The target is Mobilization protein from Photobacterium.

Target sequence: MTSTTRIDLRVKSTEKEKMESLALKSGCSSLSSYIRHCALNKPVKTQLDSDLVLELLKMNADLSRLGNLLRLTLKTHQGGYTKEQLKHIEDSLKQTTQLIKLKVEQL

Starting binder sequence: MDKAIEILIEYRDSIVKVFIMIIKGDLKEARKAVKEAIEFFEKNKDRDFSEEQYEEFTKLYKSLKKIYNR

Backbone model:
């Protein structure tokens, strides 16, 4: 079943001219055909591209490992830190990396 | 040693700032935060870190450089 329907787009006049030029350069038969092709075959990217998101997730994993090393260092160095201070630092590190992971995965 | 730990915590906080600015969508401030974290690493790379601390510090530095050069 192939019914058709209409989509209306409001664009700036400069945007319309750029879109018409791109459609012509691509060899599309019409601006509508160009727009449909781009929309169906190219996903809309978020503000961050996928490569940046992957690098941020890698950095968060490295930050979590750094947090683990800091916890181990603080446990073996008994000077200057109470048991309560060490727990506060540990909880802060864990909460921060978990929050970052959730936010980055939503991008 | 306690000084090295403090520096690593400050570096971690610098990197958290990078995440916050990127998540907020403030890319100009995010780029500035990345540059500041890179400069913090370069000022402190010759300090008395353990091998494991230095390895993680360097991994984060390399990732910051990749992001900054985008």
């Amino acid at each position: 079943m192939t019914s058709t329907t209409r989509i209306d787009l409001r664009v700036k006049s400069t945007e319309k001219e750029k879109m018409e030029s791109l459609a012509l350069k691509s060899g599309c038969s019409s601006l509508s055909s160009y727009i449909r092709h781009c929309a169906l075959n190219k996903p809309v990217k978020t503000q961050l591209d996928s490569d940046l998101v992957l690098e941020l997730l890698k950095m968060n994993a490295d930050l979590s490992r750094l947090g683990n090393l800091l916890r181990l260092t603080l446990k073996t160095h008994q000077g200057g830190y109470t048991k309560e201070q060490l727990k506060h630092i540990e909880d802060s590190l864990k909460q921060t990396t978990q929050l970052i992971k959730l936010k980055v995965e939503q991008l | 040693m306690d000084k090295a730990i403090e520096i690593l915590i400050e570096y971690r906080d610098s990197i958290v700032k990078v995440f916050i600015m990127i998540i907020k969508g403030d890319l100009k401030e995010a780029r500035k935060a990345v540059k500041e974290a890179i400069e913090f690493f370069e000022k402190n790379k010759d300090r008395d870190f353990s091998e494991e601390q230095y390895e993680e510090f360097t991994k984060l530095y390399k990732s910051l450089k990749k992001i900054y050069n985008r």

All structures and binding effects described here are computed predictions, not measurements.

The first mutant changes binder leucine 60 to arginine. Leu60, in the third helix, rests against target Met59 and Asp62. This variant is predicted to be far less able to bind, and the starting design remains the running best. No reliable pose emerges; a long, charged side chain probably suits this partly nonpolar spot poorly.

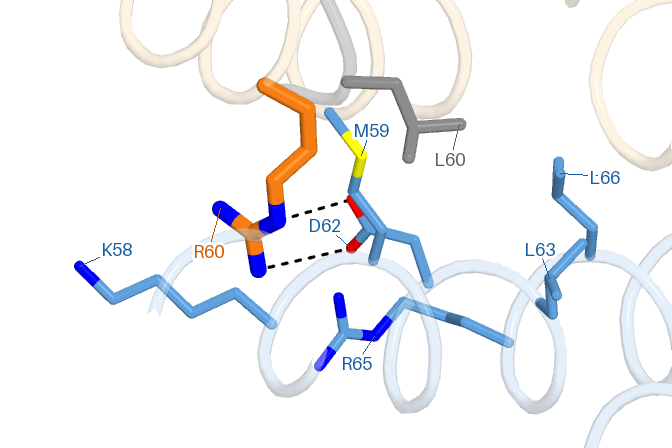
Leucine 60 to arginine near target Met59, Asp62 and Leu63, with the old side chain gray, the new one orange and target residues blue. Dashes in these pictures mark polar contacts in a single prediction; the description keeps to bonds found in a majority of the models.

Next is valine 16 to leucine, in the binder's first helix, where the valine touches target Thr96. The computed result is a loss in affinity, and the mutation is dropped. The complex cannot be placed with confidence, perhaps because there is little room for a longer side chain.

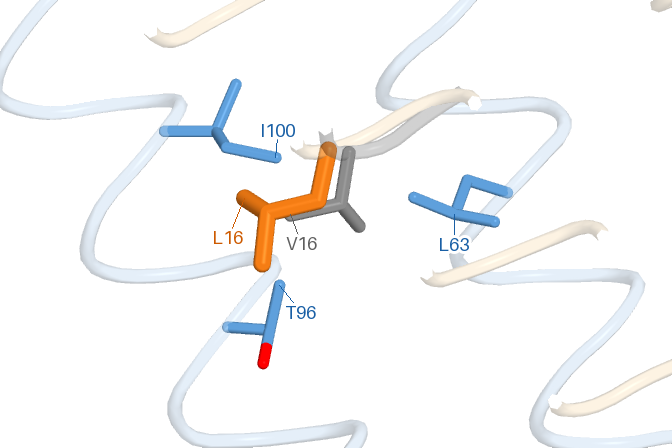
Valine 16 to leucine beside target Leu63, Thr96 and Ile100.

Leucine 60 to tryptophan returns to the position facing target Met59 and Asp62. It is expected to make a much looser binder and is not kept. Again there is no dependable pose. Arginine and tryptophan differ chemically but are both large, so size may be the shared problem.

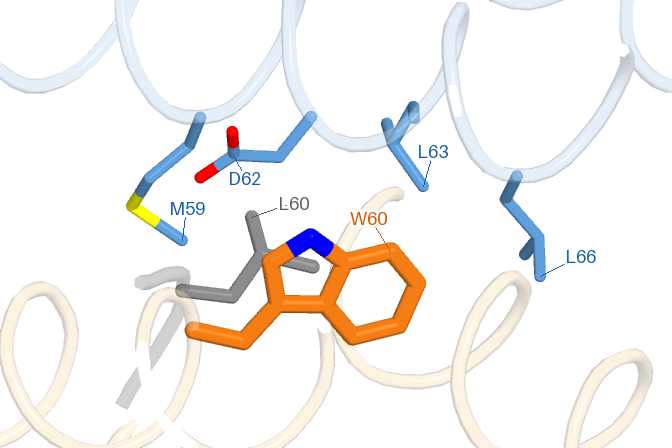
Leucine 60 to tryptophan with target Met59, Asp62, Leu63 and Leu66.

Leucine 27 to tyrosine alters a second-helix residue that only grazes target Gln47. In the model the change seems to do almost nothing, so the running best stands. The tyrosine finds no lasting partner, and binder Ile22 loses target Leu48. The position appears peripheral.

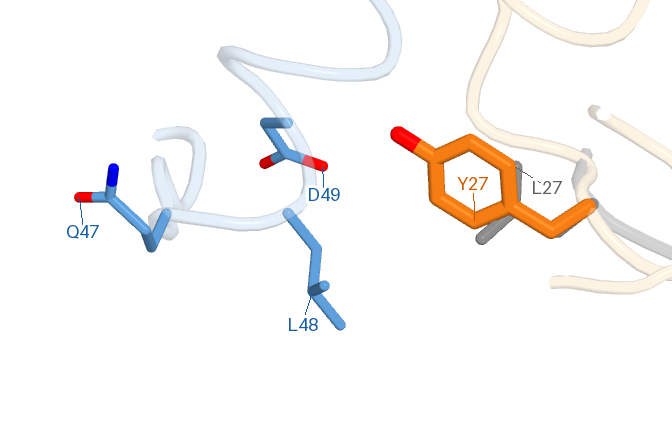
Leucine 27 to tyrosine near target Gln47, Leu48 and Asp49.

One mutant combines lysine 59 to glutamate, serine 63 to tyrosine and isoleucine 67 to tyrosine. Lys59 lies by target Asp62 and Arg65, Ser63 hydrogen-bonds to target Glu55 and Lys58, and Ile67 touches target Leu52, Glu55 and Met59. Together they render the binder far less sticky in the prediction and are discarded. No trustworthy pose forms. Charge repulsion from target Asp62 or crowding by the two rings could be responsible, but the effects cannot be separated.

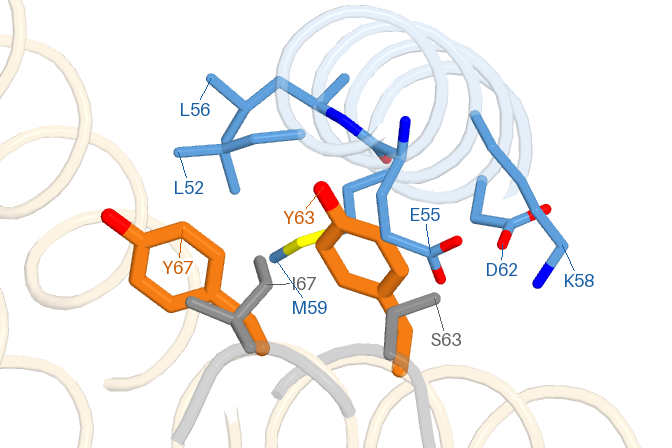
Serine 63 to tyrosine and isoleucine 67 to tyrosine, laid onto the earlier design's pose, near target Leu52, Glu55, Lys58 and Met59.

Arginine 12 to phenylalanine replaces a first-helix residue that lies against target Leu63, Leu93 and Thr96 and hydrogen-bonds to the threonine. The variant is predicted to bind far better and becomes the running best. The ring contacts target Leu63, Leu66, Gly67, Leu70, Ile89, Ser92 and Leu93, while binder Asp13 gains a hydrogen bond to target His88. Filling this leucine-rich pocket with a nonpolar ring, instead of a charge, probably outweighs the lost bond to Thr96.

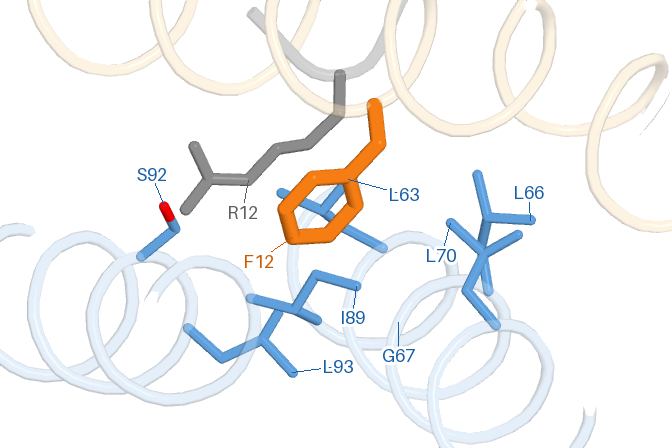
Arginine 12 to phenylalanine among target Leu63, Leu66, Gly67, Leu70, Ile89 and Leu93.

The next mutant carries lysine 24 to asparagine, phenylalanine 57 to methionine and lysine 59 to arginine. Of the old residues, only Lys59 steadily meets the target, at Asp62 and close to the like-charged Arg65. The calculation gives a gain in affinity, and all three join the running best. Arg59 keeps the same neighbors, Asn24 just brushes target Lys45, and Met57 makes no steady contact. Binder Ile15 and Phe19 gain target Met59 and binder Val16 gains target Leu63, though the third helix gives up some packing. A better-seated first helix may explain the gain, but no single mutation can be credited.

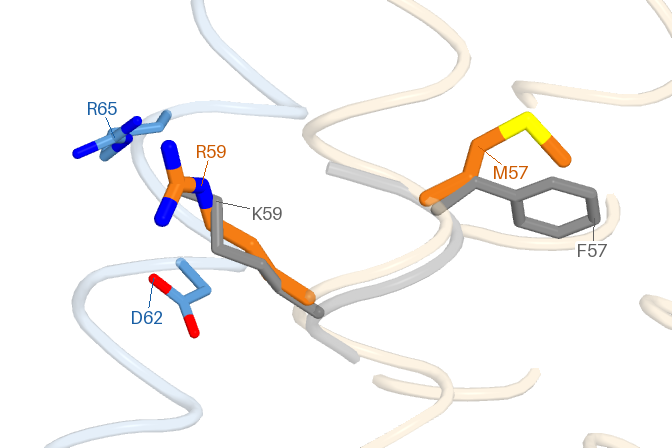
Lysine 59 to arginine and phenylalanine 57 to methionine, with target Asp62 and Arg65.

Valine 16 to alanine comes with aspartate 26 to glutamate and glutamate 56 to aspartate. Val16 touches target Leu63, Ser92 and Thr96, Asp26 is in a loop without steady contacts, and Glu56 forms a salt bridge with target Arg65. The modelled binder is neither tighter nor looser, and none is kept. Ala16 scarcely reaches the target, Glu26 stays free, and Asp56 loses the bridge. Position 16 may tolerate shrinking better than growing, although leucine was tried on a different background.

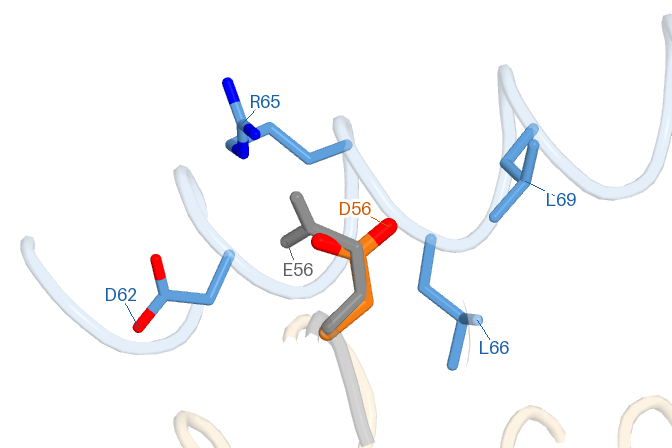
Glutamate 56 to aspartate with target Asp62, Arg65, Leu66 and Leu69.

Another mutant joins isoleucine 5 to arginine, arginine 59 to lysine and isoleucine 67 to valine. Ile5 contacts target Thr73 and His77, Arg59 target Asp62, and Ile67 target Glu55. The changes seem to do little to predicted binding and are left behind. Arg5 adds target Leu74 and a hydrogen bond to target Tyr81, Lys59 keeps the same neighbors, and Val67 makes only glancing contact. Small gains and losses may cancel.

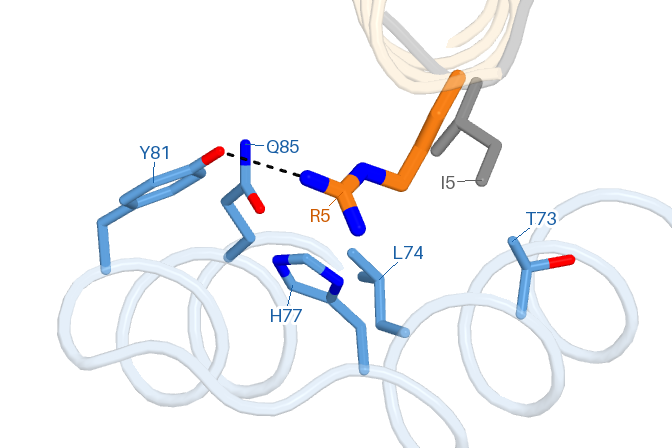
Isoleucine 5 to arginine near target Thr73, Leu74, His77 and Tyr81.

Phenylalanine 19 to asparagine, isoleucine 23 to tyrosine and arginine 70 to histidine are tried together. Phe19 and Ile23 cover a patch including target Leu56, Met59, Leu99 and Ile100, and the terminal Arg70 forms a salt bridge with target Asp49. The trio makes the binder less sticky in the model and is dropped. Asn19 hydrogen-bonds to target Thr96, Tyr23 shifts to target Leu99 and Leu102, and His70 holds target Asp49 by a hydrogen bond. Neither Asn19 nor Tyr23 reaches target Leu56, so lost nonpolar packing is a plausible cause, though no mutation is isolated.

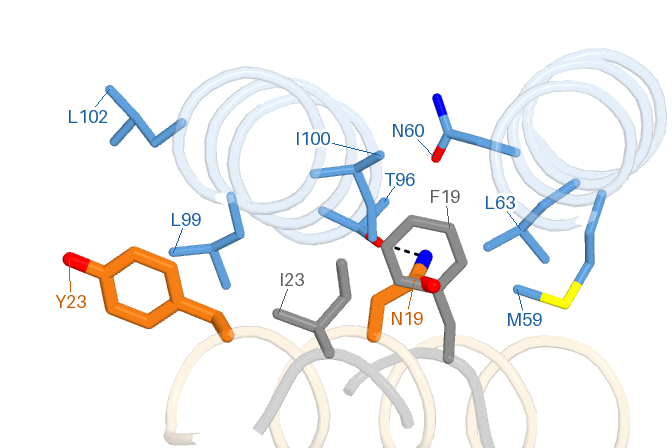
Phenylalanine 19 to asparagine and isoleucine 23 to tyrosine near target Met59, Thr96, Leu99, Ile100 and Leu102.

Aspartate 2 to threonine affects a loop residue that skims target His77. The variant is predicted to be about as able to bind, and the running best holds. Threonine makes the same faint contact, suggesting the charge matters little.

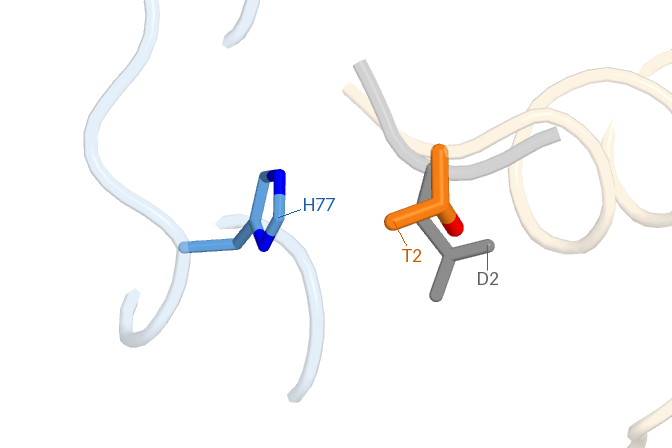
Aspartate 2 to threonine beside target His77.

Glutamate 56 to aspartate now appears alone. The glutamate lies against target Arg65 and Leu66, bridging to the arginine but also sitting near the like-charged target Asp62. Computed affinity is essentially unchanged, and Glu56 stays. The shorter side chain loses both the bridge and the repulsion, while binder Arg59 gains a salt bridge to target Asp62. These effects may balance.

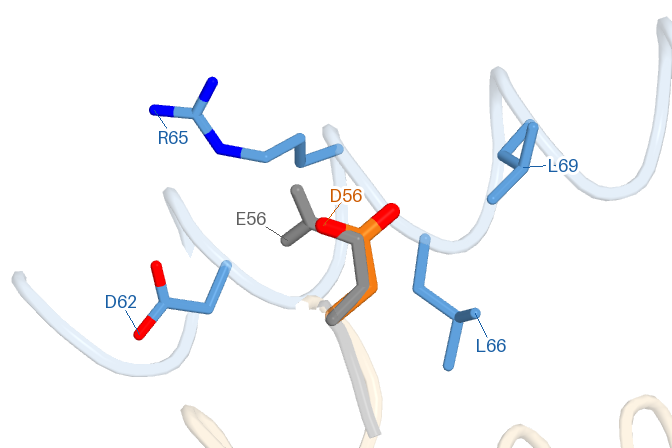
Glutamate 56 to aspartate with target Asp62, Arg65, Leu66 and Leu69.

Leucine 64 to phenylalanine enlarges a third-helix residue that, in the running best, hardly touches target Met59. The predicted result is a looser binder, so leucine is retained. The ring does reach that methionine, but binder Ile15 loses it, and binder Ser63 trades its hydrogen bond from target Glu55 to Asp62. The extra bulk may disturb its neighbors.

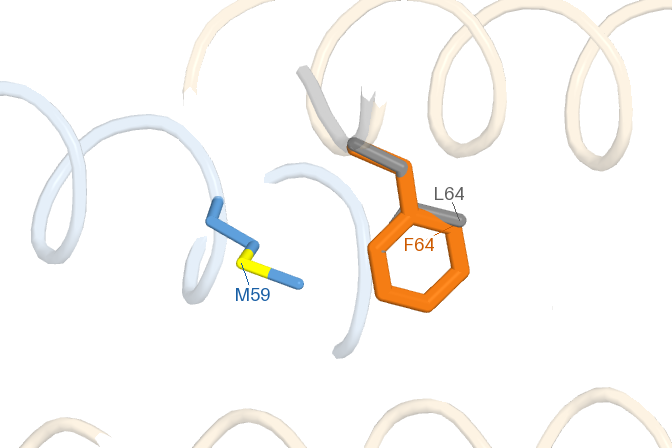
Leucine 64 to phenylalanine beside target Met59.

The next combination is leucine 8 to methionine, isoleucine 20 to valine and leucine 60 to phenylalanine. Leu8 meets target Leu66 and Leu70, Ile20 target Gln95, and Leu60 target Asp62, Leu63 and Leu66. The set seems to hurt modelled binding and is not adopted. Met8 picks up target Leu69 and Phe60 target Met59, but both lose target Leu66, as does binder Glu56, and Val20 has only a light touch. This fits a size limit at position 60, although the other mutations may contribute.

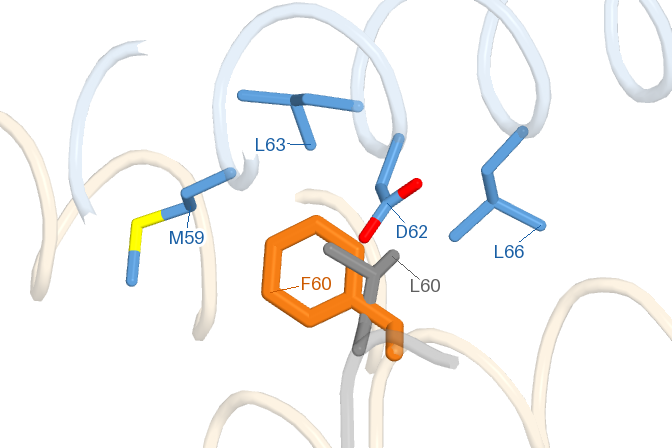
Leucine 60 to phenylalanine with target Met59, Asp62, Leu63 and Leu66.

Aspartate 13 to threonine changes the residue hydrogen-bonded to target His88. The binder is predicted to be no more or less sticky, and Asp13 remains. Threonine keeps both the bond and the packing, so a small polar group appears sufficient.

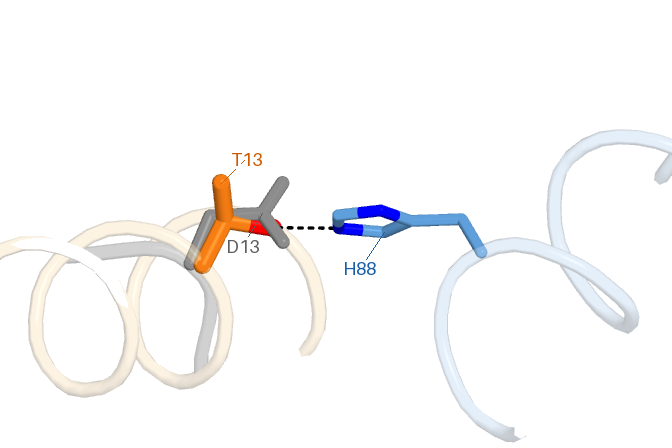
Aspartate 13 to threonine beside target His88.

Leucine 8 to methionine returns with arginine 59 to tryptophan and isoleucine 67 to histidine. The old residues contact target Leu66 and Leu70, target Asp62, and target Glu55, respectively. This variant is expected to be far less able to bind and is set aside. No credible pose shows why. Removing the positive charge beside target Asp62 is one candidate, shared with the earlier glutamate mutant, but both mutants also alter position 67.

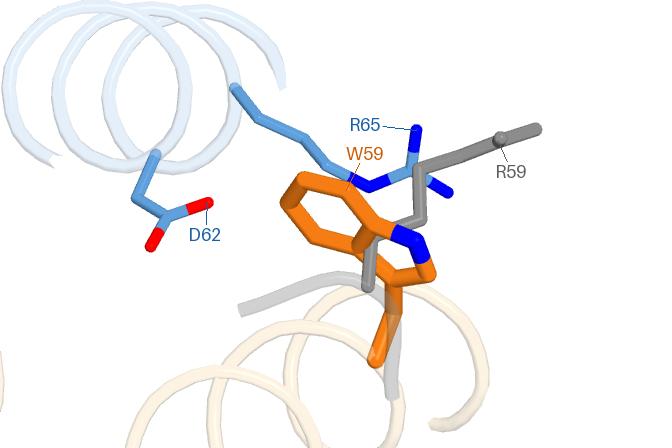
Arginine 59 to tryptophan near target Asp62 and Arg65.

Aspartate 2 to serine revisits the marginal contact with target His77. The calculation shows no real change in affinity, and the mutation is not kept. Like threonine, serine only brushes the histidine, consistent with a position that contributes little.

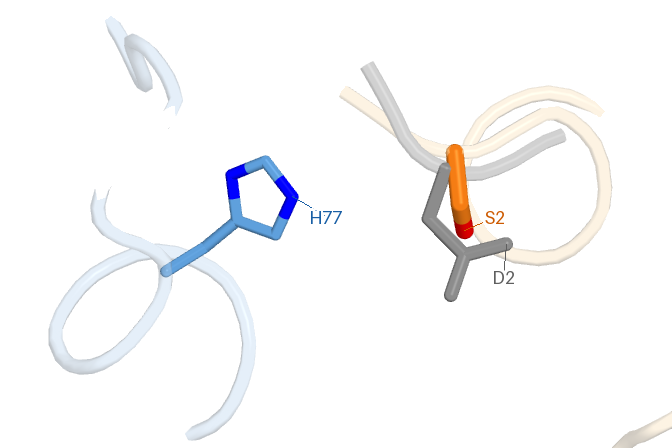
Aspartate 2 to serine beside target His77.

Glutamate 52 to aspartate shortens a third-helix residue resting on target Leu69. The modelled binder is neither tighter nor looser, so Glu52 stays. Aspartate hardly reaches the leucine, suggesting that this contact is dispensable.

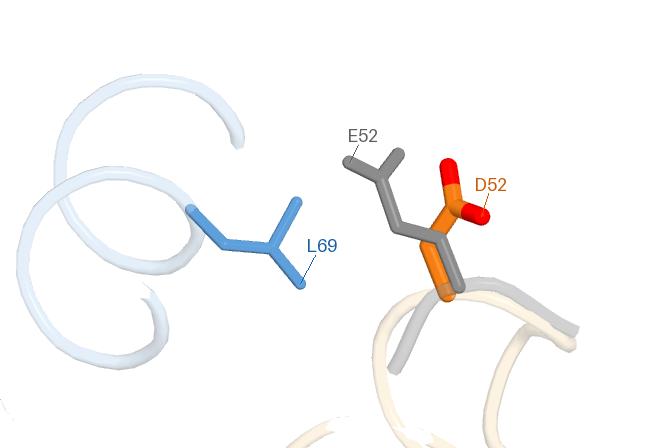
Glutamate 52 to aspartate beside target Leu69.

The best design overall carries arginine 12 to phenylalanine, lysine 24 to asparagine, phenylalanine 57 to methionine and lysine 59 to arginine. It is predicted to bind far better than the start, with a confidently modelled interface.

Final binder sequence: MDKAIEILIEYFDSIVKVFIMIINGDLKEARKAVKEAIEFFEKNKDRDFSEEQYEEMTRLYKSLKKIYNR

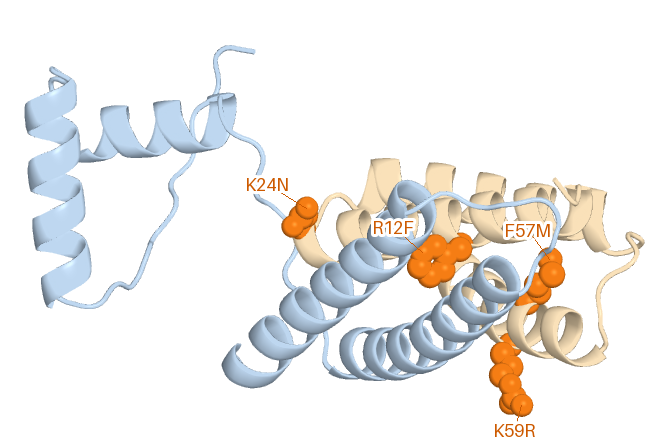
The final complex, with the target pale blue, the binder pale orange and side chains that differ from the start as orange spheres.

The predictions favor a nonpolar first-helix face against this target. The clearest case is binder Phe12, filling the pocket around target Leu63, Leu66, Leu70, Ile89 and Leu93. Binder Phe19 and Ile23 cover target Leu56 and Ile100, and Leu8 covers target Leu66 and Leu70, though these were only changed in combination. On the third helix, the models favor leucine at binder position 60 and, less certainly, lysine or arginine at 59 beside target Asp62. Binder position 13 can meet target His88 with aspartate or threonine, and positions 2, 27, 52 and 56 tolerate the substitutions tried. The predictions argue against arginine in the Phe12 pocket, larger side chains at binder positions 16, 60 and 64, and, tentatively, bulky rings at 63 and 67.